A minibinder against a Pseudomonas lytic transglycosylase subunit

The binder covers a largely nonpolar surface of this Pseudomonas lytic transglycosylase subunit, formed by its N-terminal helix, nearby strands and loops, and further helices, and dotted with arginines. All structures and binding outcomes here are computed rather than measured.

Target sequence: MLFAIALQESGARLRGHLMPWPWTLNVAGKPQRFARRDEACAALKQALIRHDPKRIDVGLGQTNLGYHPDRYHSACEALDPRANLAVTAALLRAHYADSGDWAVAAGRYHRPAGGKPAARYRRQFSQHWQRVQAVVASPRGPQP

Starting binder, 63 residues: SEEKQIEDLAYTIEVLIDFALEEFKDNPKIRKELKKLMKEAKKATTLEQLFDVNERATILATQ

Co-folded model of the target and the binder:
């Protein structure tokens, strides 16, 4: 479960390998990936000065800082792989408790209000058990 | 430094495998392979070795 979510949310293709990447931000719909943790931390601090935390997703699970306040002791803690995945797991469990279905929970994790984007995410998640060749790793953008 | 990048990536992979071990606590076959990958992550000395371990762990944990 968590590997699949991390791959979907923060997956990066590096040297032909698709893998979850912890130094990953999405700021106002724009994906940003960094080679180093300290670079991502610096960028995150700048993003918080310029943008509503509800527009900022961070780390392996792409946890939203605005919709989940107080899940972290500091902004850059959201980049920590263990802290980020623990929060992601907690959010997924809450959605699973409400739905009884992990695919529905995954869709709601991506978009809590539901709707078309959540349904698309659930279909992609359910079909994700194909090998790493089935790539849907890009953050949401206005278009392809 | 590259040494720090290797340490941070190894830590990331170990955390991912830790969560996978809990998810597959009732599957001895998958757990055995995850534990082998954990040992490989701890022994890795290059980023390329870690990229390989991460990919293999991802395939295993998302089957």
């Amino acid at each position: 479960m968590l590997f699949a979510i991390a791959l979907q949310e923060s997956g990066a293709r590096l040297r032909g390998h698709l893998m979850p990447w912890p130094w990953t931000l999405n700021v106002a719909g724009k994906p940003q990936r960094f080679a180093r943790r300290d670079e991502a931390c610096a960028a995150l601090k700048q993003a918080l000065i310029r943008h509503d935390p509800k527009r900022i997703d961070v780390g392996l699970g792409q946890t939203n800082l605005g919709y989940h306040p107080d899940r972290y002791h500091s902004a850059c803690e959201a980049l920590d792989p263990r802290a980020n995945l623990a929060v992601t797991a907690a959010l997924l469990r809450a959605h699973y408790a409400d739905s009884g279905d992990w695919a529905v929970a995954a869709g709601r994790y991506h978009r809590p209000a539901g709707g078309k984007p959540a349904a698309r995410y659930r279909r992609q998640f359910s079909q994700h058990w194909q090998r790493v060749q089935a790539v849907v790793a890009s953050p949401r953008g206005p278009q392809p | 430094s590259e040494e720090k990048q290797i340490e941070d990536l190894a830590y990331t992979i170990e955390v991912l495998i830790d969560f996978a071990l809990e998810e597959f606590k009732d599957n001895p076959k998958i757990r055995k392979e995850l534990k082998k990958l954990m040992k490989e992550a701890k022994k890795a000395t290059t980023l390329e070795q870690l990229f390989d371990v991460n990919e293999r762990a991802t395939i295993l944990a998302t089957q």

The binder meets the target through its first and third helices. Mutations always refer to the binder, and each variant is compared with the current lead, initially the starting design.

Is D8R/E23A a gain or a loss for binding?

Result: A large predicted loss. In the starting design, Asp8 rests against target Trp23, while Glu23 hydrogen-bonds to the backbone of target Met1 and Leu2. Alanine cannot make those bonds, and Arg8 brings positive charge near target arginines. Either could explain why the variant cannot be placed reliably.

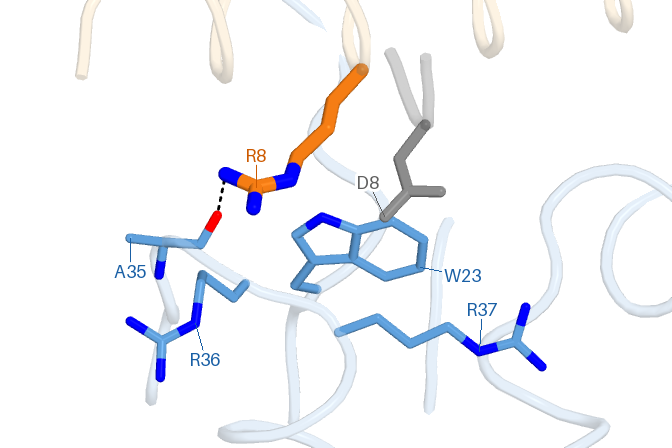
D8R near target Trp23, Arg36 and Arg37, with the old side chain gray, the new one orange and target residues blue. Each close-up shows one of several predicted models, with close polar atoms joined by dashes; only those that persist from model to model count as bonds in the text.

If we introduce V15E/L16R, should we expect the binder to improve?

Result: No, expect a steep decline. Binder Val15 touches target Pro81 and Arg82, and Leu16 lies against target Phe3, Pro20 and Leu85. No dependable binding mode emerges, probably because burying charges on this greasy surface is costly.

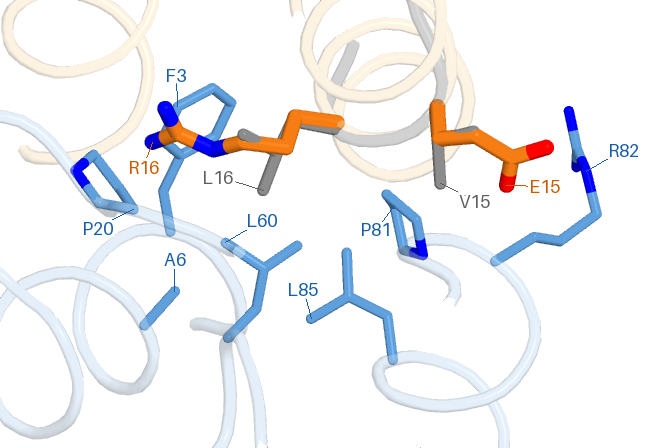
V15E/L16R laid onto the earlier pose, near target Phe3, Pro20, Pro81, Arg82 and Leu85.

Does Q5E/A57V count as gain, loss or neutral?

Result: A predicted gain. Binder Glu5 keeps glutamine's contact with target Arg36 and adds a salt bridge. Val57 offers target Phe3 more nonpolar surface than alanine does. Either may help, and the variant becomes the current lead.

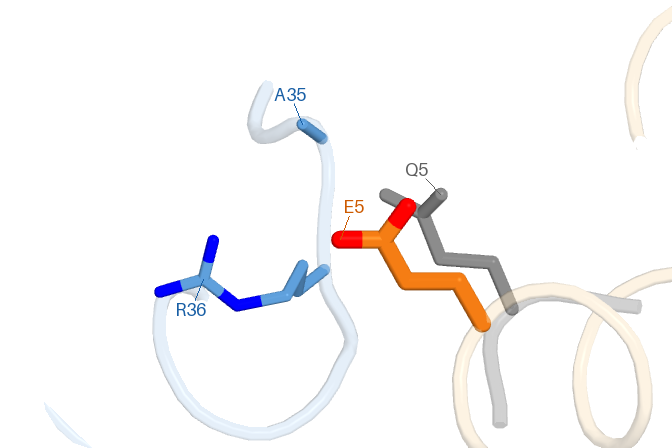
Q5E beside target Ala35 and Arg36.

Does D8N/Q63H weaken or strengthen binding?

Result: It weakens predicted binding. Binder Asn8 hydrogen-bonds to target Trp23 and reaches Trp21, but gives up aspartate's contact with Arg37. Binder Gln63 only grazes the target, and histidine finds no lasting partner. The binder shifts and its Glu5 loses target Arg36, which may outweigh the new bond.

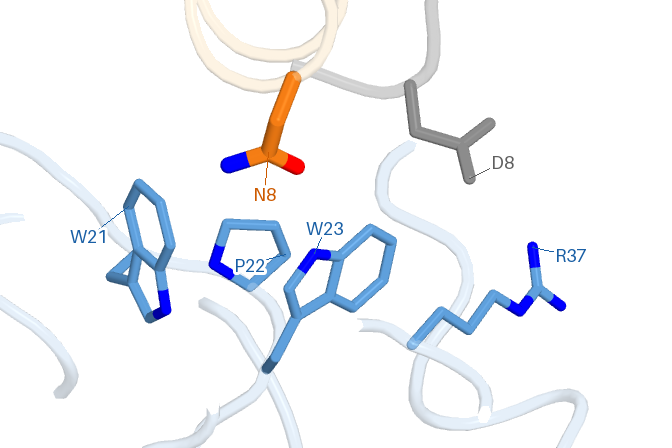
D8N among target Trp21, Pro22, Trp23 and Arg37.

Would you call L16Y/D26L a gain or a loss?

Result: Seemingly a heavy loss. Binder Leu16 sits against target Phe3, whereas Asp26, in a loop, merely brushes target Gln143. The variant has no trustworthy modelled position. The likelier cause is tyrosine, whose ring and hydroxyl may not fit leucine's space.

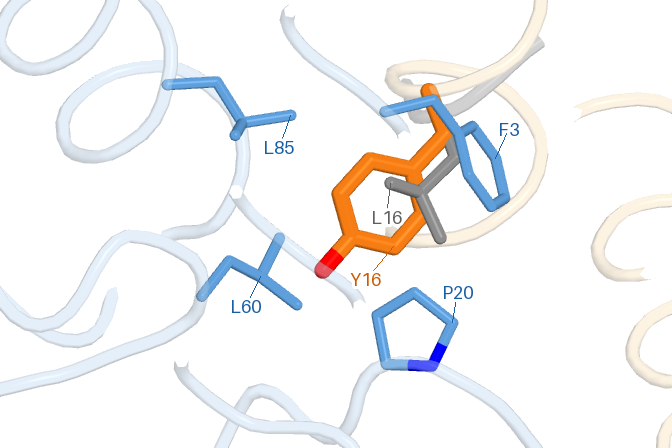
L16Y laid onto the earlier pose, near target Phe3, Pro20, Leu60 and Leu85.

Should we expect L16R/E23L to improve the binder?

Result: No, expect a sharp decline. Arg16 puts a charge where leucine meets target Phe3, and Leu23 cannot reproduce glutamate's bonds to the backbone of target Met1 and Leu2. Again no convincing complex forms, and either mutation could be responsible.

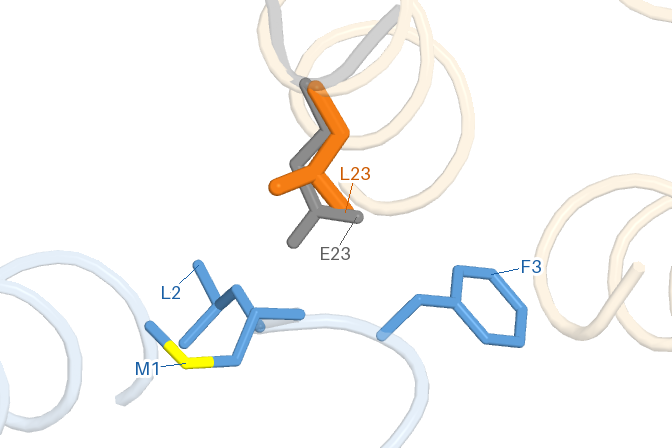
E23L laid onto the earlier pose, beside target Met1, Leu2 and Phe3.

How should N54G/E55P be labelled: gain, loss or neutral?

Result: Neutral, by prediction. Binder Asn54 touches target Met19, and Glu55 hydrogen-bonds to target His17. Glycine and proline, both unfavorable within helices, give up these contacts. In a shifted pose, Pro55 meets target Phe3 and Val132, and binder Glu2 pairs with target Arg15, perhaps compensating. The current lead stays.

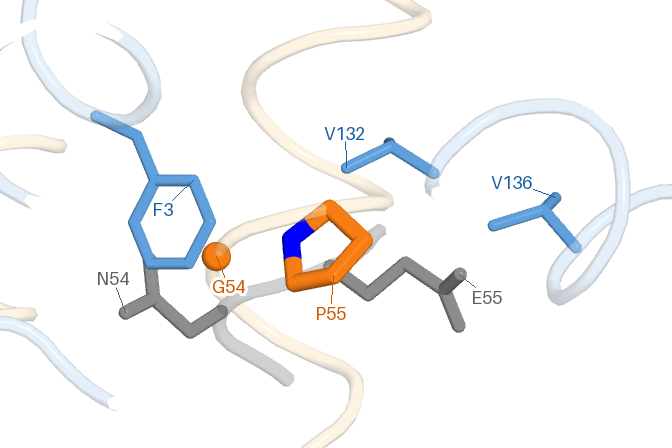
N54G/E55P with the old binder laid onto the new pose, near target Phe3, Val132 and Val136.

Is binding weaker or stronger with F51E/Q63N?

Result: Weaker, in the model. Binder Phe51 lies against target Arg15, Met19 and Trp21. Glutamate forms a salt bridge with Arg15 and touches Leu14 but leaves Met19 and Trp21, suggesting that the charge pair cannot replace the ring. Binder Asn63, like glutamine, only skims the target, though it may contribute.

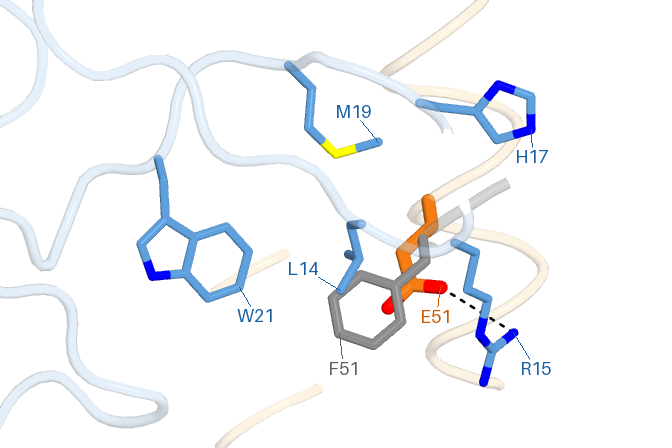
F51E among target Leu14, Arg15, Met19 and Trp21.

Does L9I/I30S come out as a gain or a loss?

Result: Seemingly neither; a wash. Binder Ile9 keeps leucine's contact with target Trp21 and adds Leu14, while Ser30 loses isoleucine's contact with target Val135. The binder moves, its Glu5 trading target Arg36 for Arg15. These exchanges may cancel, and neither mutation is kept.

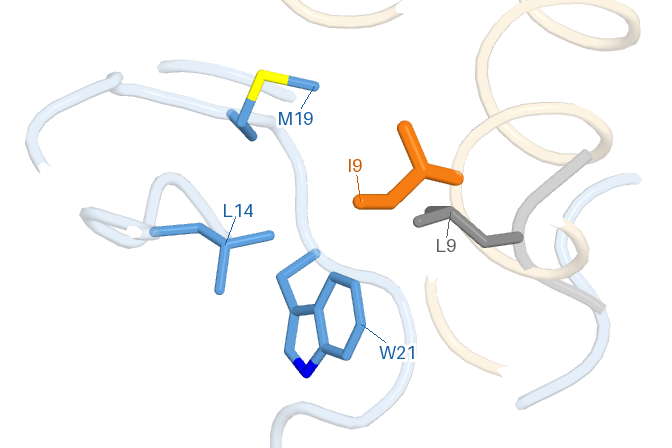
L9I beside target Leu14, Met19 and Trp21.

If we introduce T12A/E55M, is improvement likely?

Result: Yes, improvement is expected. Binder Ala12 keeps threonine's contacts with target Pro22 and Pro81 and adds Trp23, perhaps because a smaller side chain lets the helix settle closer. Met55 trades glutamate's hydrogen bond to target His17 for nonpolar contact spanning His17 and Met19. Binder Asn54 gains a bond to the backbone of target Pro20, although Glu5 loses its salt bridge. Both mutations join the current lead.

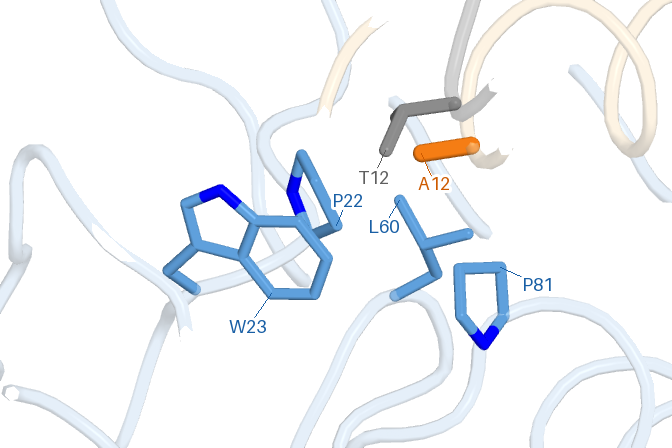
T12A among target Pro22, Trp23, Leu60 and Pro81.

Is N54V/Q63N best labelled gain, loss or neutral?

Result: A predicted loss. Binder Val54 still touches target Met19 but cannot make asparagine's bond to Pro20, and its branched shape suits helices poorly. Binder Gln63 rests on target Trp129 in the current lead, and the shorter asparagine loses that contact. Either change could be the cost.

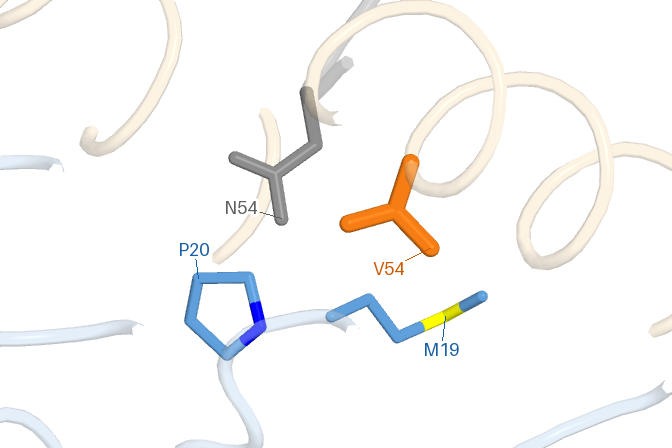
N54V beside target Met19 and Pro20.

Does D18A/F19W weaken or strengthen binding?

Result: Neither; predicted binding is steady. Binder Ala18 forfeits aspartate's salt bridge with target Arg82. Trp19 keeps phenylalanine's contacts with target Leu2 and Leu85 and extends to Ala89, possibly offsetting that loss. The current lead is unchanged.

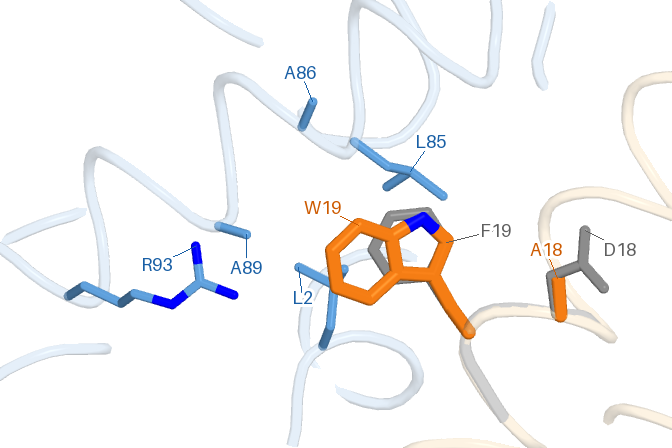
D18A/F19W with the old binder laid onto the new pose, near target Leu2, Leu85 and Ala89.

Would F19Y/T58D be a gain or a loss?

Result: Seemingly a large loss. Binder Tyr19 retains target Leu2 and Leu85 and adds a hydrogen bond to the backbone of Ala86. Binder Thr58 nestles among target Phe3, Leu7 and Pro20, but aspartate keeps only Phe3. A charge in that nonpolar hollow is the more plausible cause.

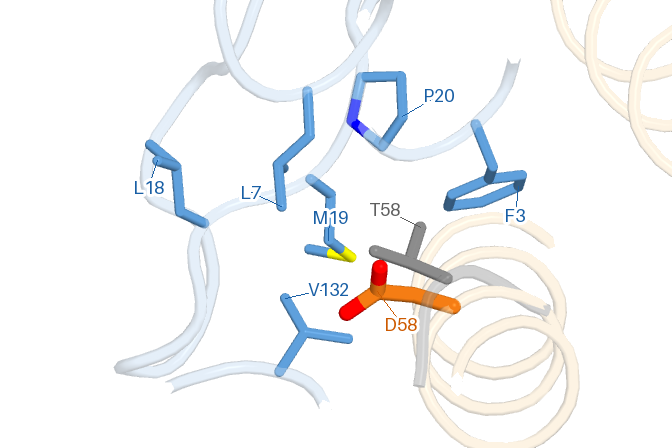
T58D among target Phe3, Leu7, Met19 and Pro20.

Can we expect E23L/N54W to improve the binder?

Result: No, expect a severe decline. Binder Trp54 keeps asparagine's backbone bond to target Pro20 and spreads from Met19 to Pro22. Binder Leu23, however, abandons the target's N-terminal backbone for Val136, and Thr58 loses target Phe3. Every variant lacking Glu23 fares badly, which points to that loss, though tryptophan's bulk may also interfere.

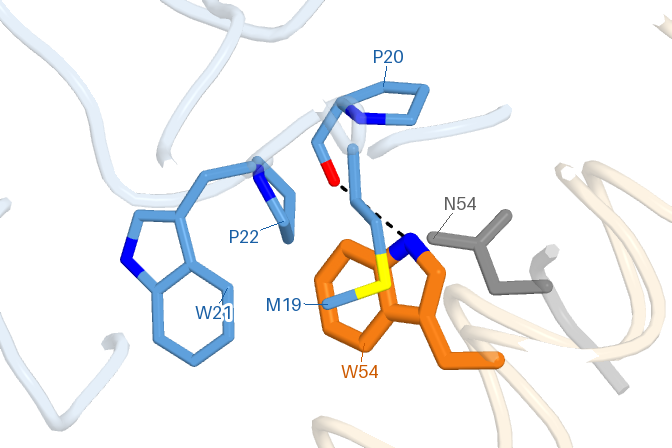
N54W along target Met19, Pro20, Trp21 and Pro22.

Does E48D/N54L rate as gain, loss or neutral?

Result: A predicted gain. Binder Asp48 largely withdraws from target Arg15, which glutamate touches. Leu54 gives up the bond to target Pro20 but keeps Met19 and reaches Trp21. Valine also lacks that bond yet misses Trp21, so leucine's reach and helix preference may matter, although the partner mutations differ. This variant becomes the current lead.

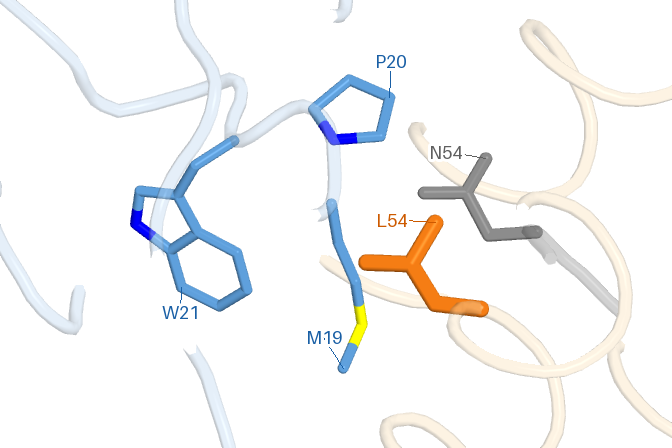
N54L beside target Met19, Pro20 and Trp21.

Does Y11V/F24Y leave binding weaker or stronger?

Result: Weaker, as modelled. Binder Tyr11 hydrogen-bonds to target Asp80 and leans on Pro81, while Phe24 touches target Val132 and Val136. Neither replacement holds a stable contact. Valine is probably too short, and tyrosine's hydroxyl may be unwelcome beside the target's valines.

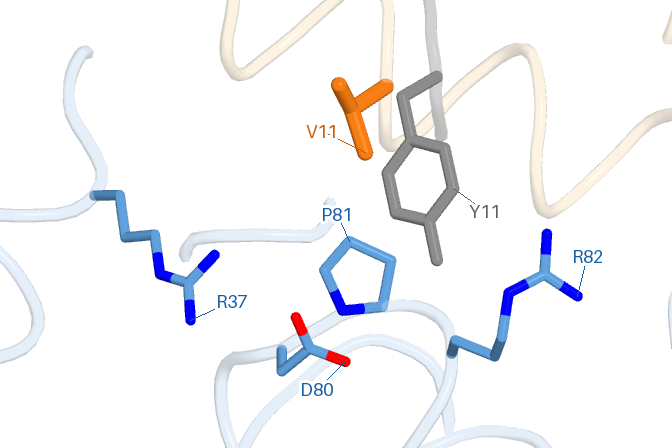
Y11V near target Arg37, Asp80, Pro81 and Arg82.

The best design overall carries Q5E/T12A/E48D/N54L/E55M/A57V. It is predicted to bind far better than the start, with a confidently modelled interface.

Final binder: SEEKEIEDLAYAIEVLIDFALEEFKDNPKIRKELKKLMKEAKKATTLDQLFDVLMRVTILATQ

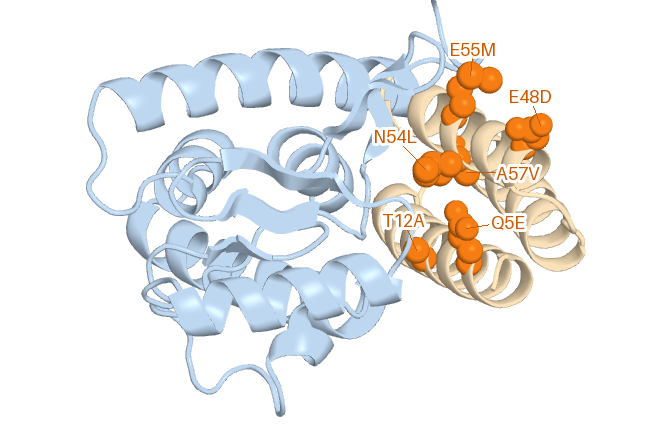
The final complex, with the target pale blue, the binder pale orange and side chains that differ from the start as orange spheres.

What does this target want from a binder?

Because mutations come in pairs, single-position preferences are inferences. The predictions favor a nonpolar center, with binder Leu16, Val57 and Thr58 around target Phe3, Val15 against Pro81, and small Ala12 beside Pro22. They favor binder Phe51, Leu54 and Met55 over the target stretch from His17 to Trp21. An aromatic ring at binder position 19 suits target Leu2 and Leu85, and Phe24 suits Val132 and Val136.

Around that center, the predictions favor binder Glu23 bonding to the target's N-terminal backbone, Tyr11 reaching Asp80, and acidic residues at binder positions 5 and 8 near target Arg36 and Arg37. They disfavor charges at binder positions 15, 16, 51 and 58, tyrosine at 16, and removing Glu23. Variants replacing Gln63 also decline, though it stays at the margin. A new salt bridge or hydrogen bond does not assure a predicted gain, especially when nonpolar contact is lost along with it.